# Fitting a minibinder to a Myroides arabinose operon regulatory protein

This site on the arabinose operon regulatory protein from Myroides mixes aromatic and aliphatic side chains with acidic and basic ones. A binder has to cover the greasy parts without stripping water from charges that it leaves unpaired.

Target sequence: MEVKQHTIRSIVQDRGLDLQQAIYISKHTKEIENYFAKHPHVINAFVIGLCIGGHAKIKVDLVEHTIQRGSLISLVPNAIVYPITVSEDIEIHSLMFSFDFITTSVSLFNTTLLETLRQQYVIDLDDTQLELLGDLYQATSKYHYSAHPIAEVQTHLFSALLLEIQGVYVHANKNTKAESRYEHLTKLFFALLYKHFKAERALQFYADQLCVTPQHLSTVIRTVTKHTLSYWISEMVILYSKSLLKTTSLTSKEIAAELNFAEPTLFSRFFKKNTGMTPNEYRKE

Starting minibinder, 85 residues: RRLTRSELGMTIFDFYYIYKRSFDDEQKQFLLDLMLEFRREFSGPSDRIIEMDEFEDFIRRFFRRNGNDRFSDELLDRLLRFVRN

All structures and binding changes here are computed by a predictive model, not measured. Each trial modifies the working design, meaning the best one so far, and every replacement is in the binder.

## Trial 1: R5K

Predicted binding to the target under R5K is preserved. Arginine at this helix 1 position forms a salt bridge with target D100, and lysine keeps it while also resting against that aspartate. Either positive side chain seems to serve. The working design stays unchanged.

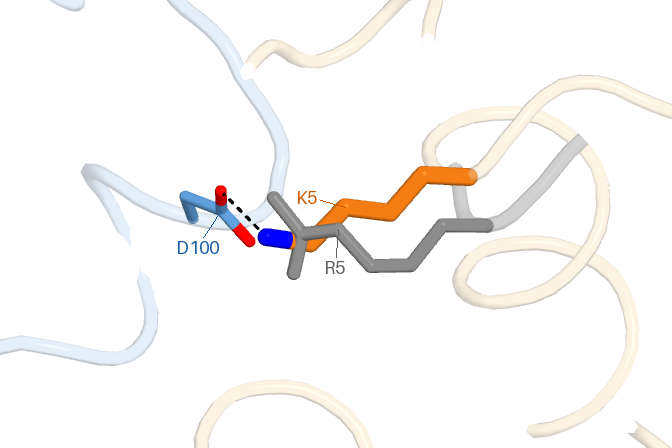
R5K beside target D100, with the old side chain gray, the new one orange and the target residue blue. Each close-up shows one of several predicted models, with close polar atoms joined by dashes; some don't hold up in repeat predictions, and the text doesn't count them.

## Trial 2: F13L/R21M/F82L

The F13L/R21M/F82L variant is predicted to bind worse and is dropped. In helix 1, F13 lies against target L114, E115 and R118, whereas leucine touches target F99 and L114. Methionine at 21 still meets target H184 but loses arginine's hydrogen bond. In helix 4, position 82 shifts from target K195 to H196. Losing either ring or the hydrogen bond could account for the decline.

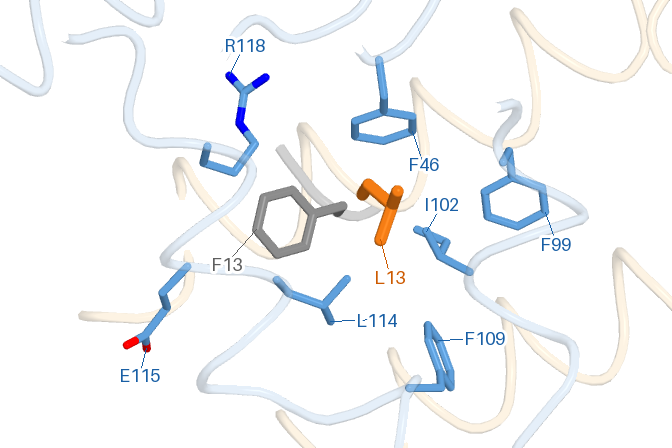
F13L among target F46, F99, I102, F109, L114, E115 and R118.

## Trial 3: I18Y/L36I/F82S

With the working design as the baseline, I18Y/L36I/F82S sharply lowers predicted affinity and is discarded. Beforehand, I18 in helix 1 sits against target A191 and L192, L36 in helix 2 against target F109, and F82 against target K195. The variant cannot be placed reliably, so its contacts are unknown. Tyrosine might crowd its spot and serine offers little nonpolar surface, but neither is tested alone.

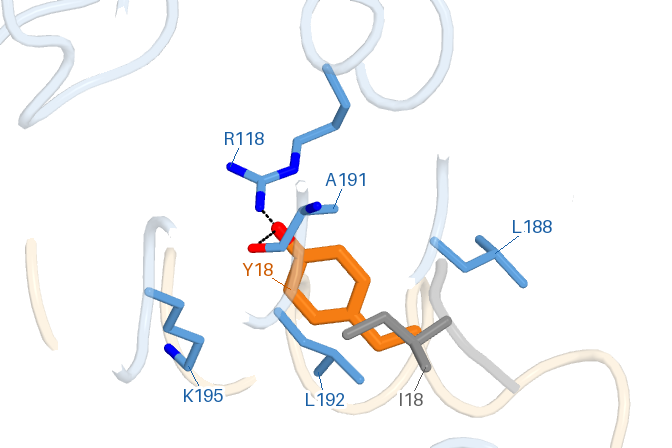
I18Y near target R118, L188, A191, L192 and K195.

## Trial 4: I18P/R39Q

The I18P/R39Q variant's modelled affinity is far lower than that of the working design, which stands. The original I18 touches target A191 and L192, and R39 in helix 2 touches target T103. No dependable bound arrangement emerges afterward. Proline lacks the backbone NH that a helix uses, so a distorted helix 1 is a plausible but unproven cause.

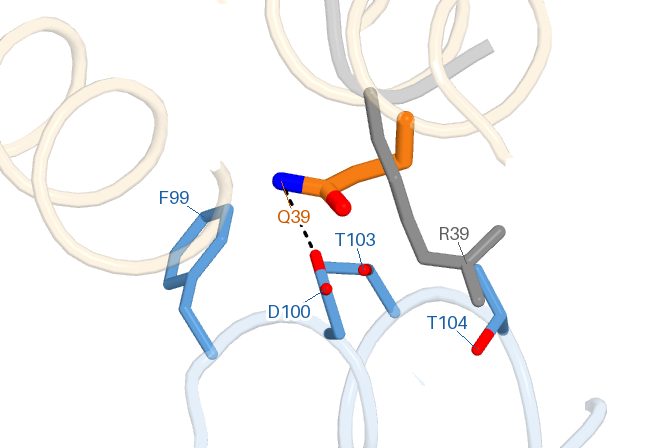
R39Q near target F99, D100, T103 and T104.

## Trial 5: F23M/R39N

Expected affinity after F23M/R39N is about unchanged, and neither replacement is kept. Loop position 23 makes no lasting target contact with either residue. Asparagine at 39 stays against target T103 and adds a hydrogen bond to it, suggesting that this contact needs neither arginine's length nor its charge.

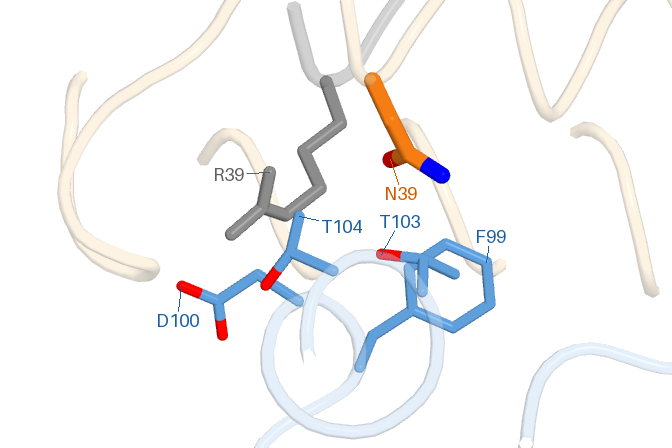
R39N with target F99, D100, T103 and T104.

## Trial 6: K20Q/L32V

Following K20Q/L32V, the binder is predicted to bind more strongly, and this becomes the working design. Glutamine at 20 in helix 1 gives up lysine's salt bridge to target E115, but binder K28 takes it over. Valine at 32 in helix 2 keeps target F109 and T111 and adds N110. Binder R39 also gains a salt bridge to target D100. The shorter valine may let helix 2 settle differently, though the two replacements cannot be separated.

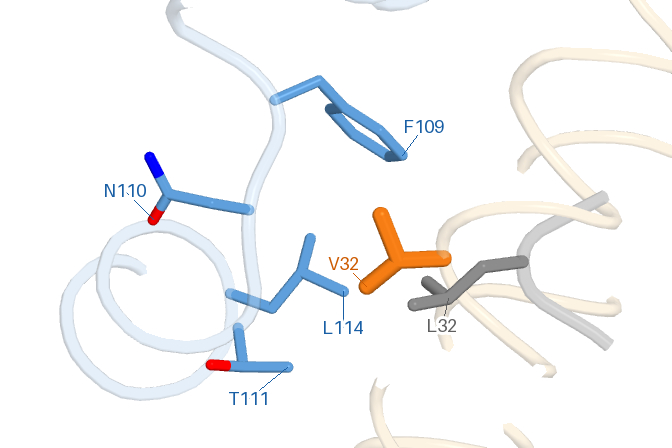
L32V beside target F109, N110, T111 and L114.

## Trial 7: G9Y

Modelled binding under G9Y is improved, and the replacement is carried forward. Glycine in helix 1 hardly reaches target F99, while tyrosine lies against it. Binder F13 also gains contact with target L117 and R118. The credit belongs to this single replacement, probably because it covers an aromatic surface and suits a helix better than glycine does.

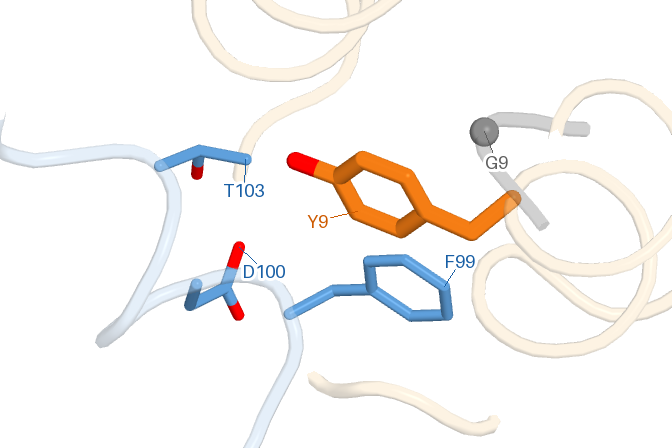
G9Y beside target F99, D100 and T103.

## Trial 8: M10L/Y19W/Q20F/R21Y

The M10L/Y19W/Q20F/R21Y variant is expected to bind far worse, so these helix 1 replacements are dropped. Leucine at 10 keeps target P77 and F99, and phenylalanine at 20 now lies against target E115 and R118. However, position 19 loses its hydrogen bond to the target Q209 backbone, and position 21 loses its salt bridge to target E179 and hydrogen bond to H184. Trading polar partners for bulk may be the problem, along with binder F13 slipping off target L117 and R118.

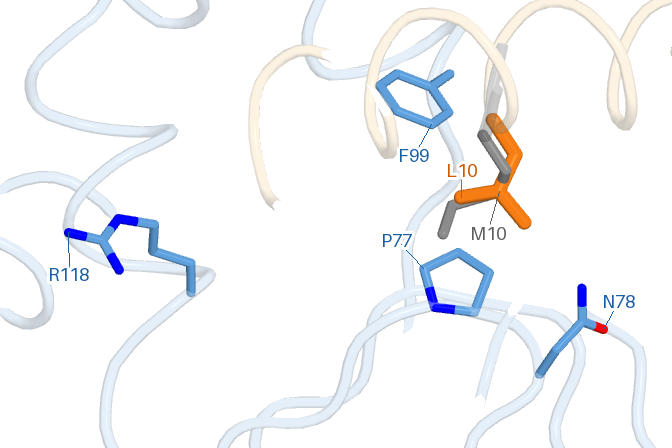
M10L among target P77, N78, F99 and R118.

## Trial 9: F13K/L36I

Relative to the working design, F13K/L36I greatly lowers computed affinity and is set aside. Binder F13 nestles among target V76, F99, L114, L117 and R118, while L36 touches target T103 and F109. The variant has no trustworthy placement. Lysine is the likelier culprit on chemical grounds, since it would bring a positive charge into a greasy patch beside an arginine.

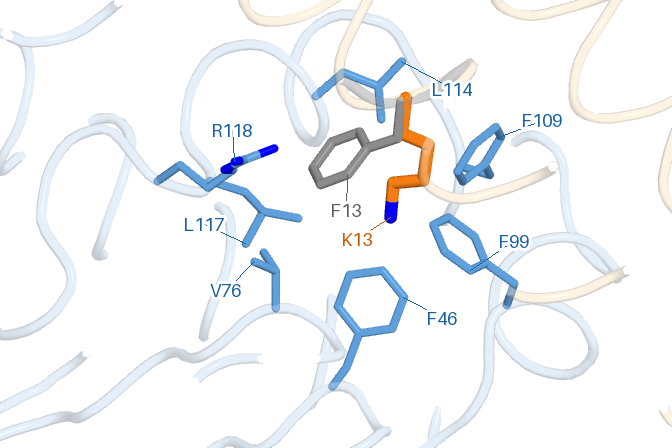
F13K laid onto the earlier design's pose, among target F46, V76, F99, F109, L114, L117 and R118.

## Trial 10: S6L/T11V/Y16F

The S6L/T11V/Y16F variant's predicted affinity is higher, and all three helix 1 replacements enter the working design. Serine at 6 only grazes target N44, whereas leucine covers target N44, P77 and F99. Valine at 11 loses a hydrogen bond to target K195. Phenylalanine at 16 loses one to target E115 but stays against that residue and L114. The added nonpolar coverage plausibly outweighs those bonds.

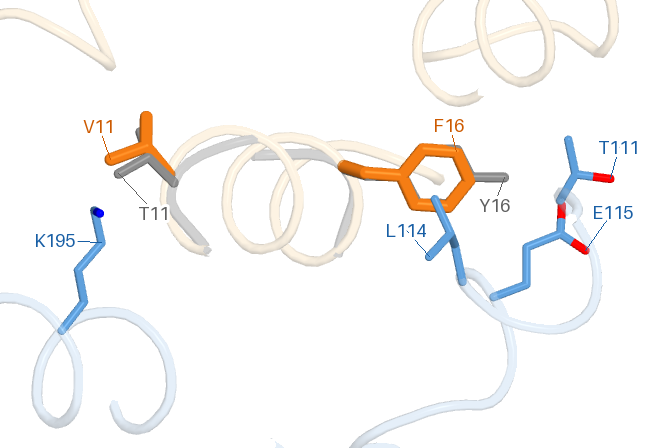
Y16F and T11V with target T111, L114, E115 and K195.

## Trial 11: L6E/R39N

Computed affinity after L6E/R39N is reduced, so the working design stands. Glutamate at 6 leaves target P77 and F99 and scarcely meets N44. Asparagine at 39 holds target T103 but loses the salt bridge and backbone hydrogen bond to target D100. Lost leucine packing is a reasonable suspect. Still, R39N was tolerated before that salt bridge existed and may cost more now.

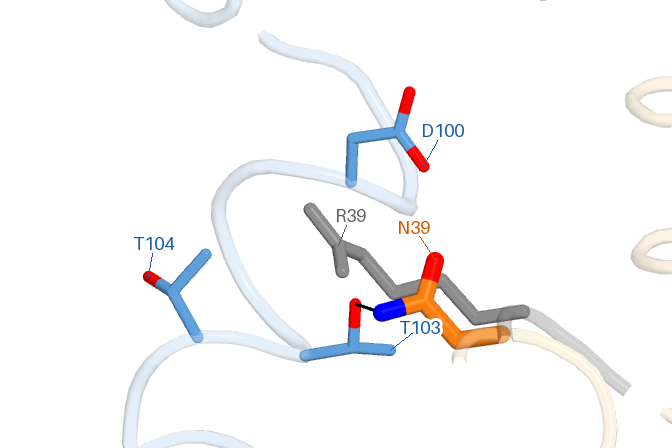
R39N beside target D100, T103 and T104.

## Trial 12: L6F/K28M/M35L/R39E

Following L6F/K28M/M35L/R39E, the binder is modelled as binding much more weakly, and nothing is retained. In the working design, L6 and M35 both touch target F99, while K28 and R39 in helix 2 pair with target E115 and D100. The variant's position is too uncertain to read contacts from. Removing both positive charges and putting glutamate near target D100 probably hurts, though altered packing may contribute.

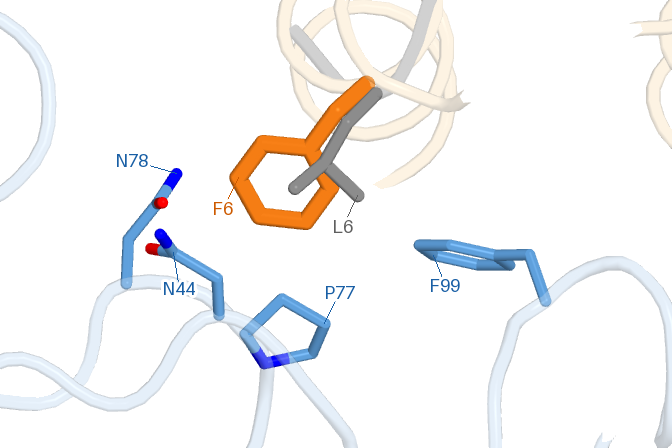
L6F laid onto the earlier design's pose, near target N44, P77, N78 and F99.

## Trial 13: R39V/N85Q

Under R39V/N85Q, predicted binding is preserved, and the working design remains as it is. Valine at 39 exchanges arginine's polar bonds for packing against target F99, D100 and T103. Glutamine at the binder's C terminus keeps target F205 and hydrogen bonds to Q209. These contacts may offset the missing salt bridge.

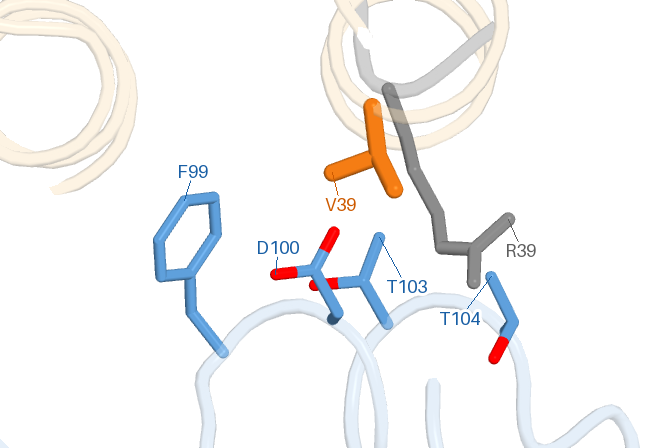
R39V among target F99, D100, T103 and T104.

## Trial 14: R21Q/V32S/F82N

The R21Q/V32S/F82N variant is predicted to bind far worse and is rejected. Glutamine at 21 loses the bonds to target E179 and H184. Serine at 32 keeps none of valine's contacts with target F109, N110, T111 and L114. Asparagine at 82 hydrogen bonds to target K195 where the ring used to rest. Weakening several anchors together likely explains the large drop.

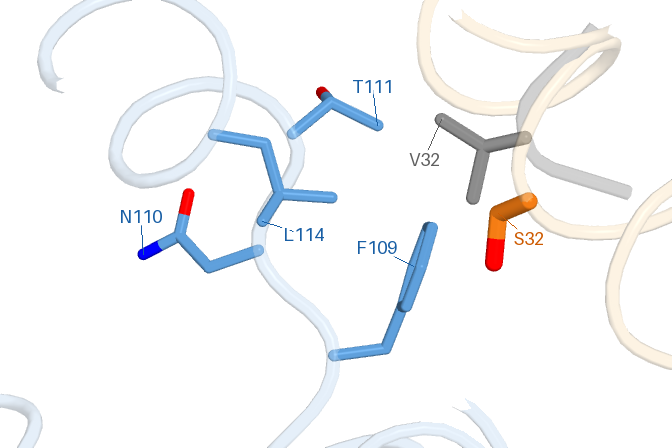
V32S near target F109, N110, T111 and L114.

## Trial 15: R5K/F30L/L36I/S46E

Against the working design, R5K/F30L/L36I/S46E raises expected affinity and is adopted. Lysine at 5 keeps the bridge to target D100, position 30 in helix 2 stays off the interface, and isoleucine at 36 keeps target F109 but leaves T103. Loop position 46, previously unengaged, now touches target F99 and D100 and hydrogen bonds to their backbone. That may drive the gain, although E46 sits near the like charge of target D100 and binder R39 loses its salt bridge there.

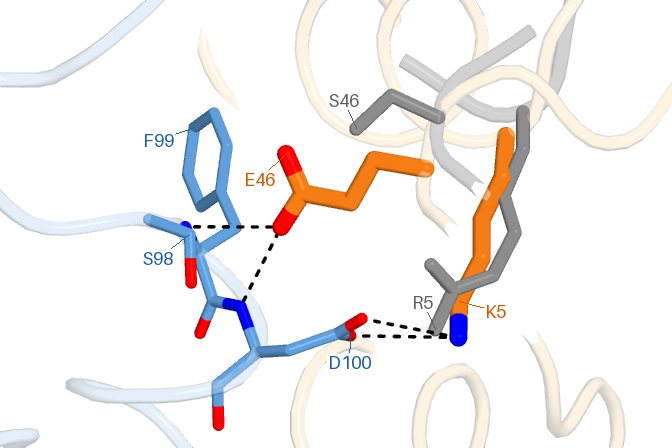
S46E and R5K with target S98, F99 and D100.

## What this target wants from a binder

The best design carries R5K/S6L/G9Y/T11V/Y16F/K20Q/F30L/L32V/L36I/S46E. It has a confidently modelled interface and is predicted to bind far better than the start.

Final sequence: RRLTKLELYMVIFDFFYIYQRSFDDEQKQLLVDLMIEFRREFSGPEDRIIEMDEFEDFIRRFFRRNGNDRFSDELLDRLLRFVRN

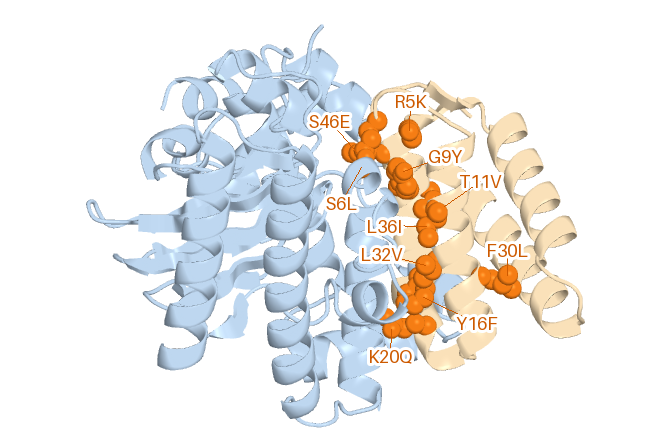
The final complex, with the target pale blue, the binder pale orange and side chains that differ from the start as orange spheres.

The predictions favor nonpolar coverage of target P77, F99, F109 and L114. On the binder, that means leucine at 6, aromatic rings at 9, 13 and 16, and a compact hydrophobe at 32, supported by M10 and M35. Binder I18 on target A191 and L192, and F82 on target K195, look worth keeping, although they were only ever replaced alongside other residues.

Around that core, the favored design pairs binder K5 with target D100, D14 with target R118 and K195, R21 with target E179, and K28 with target E115. Binder E46 adds bonds to the target backbone, while position 39 can accept asparagine or valine in some settings.

The predictions argue against charge at binder positions 6 or 13, serine at 32, proline or tyrosine at 18, and losing R21. Each of these warnings is inferred from combined replacements.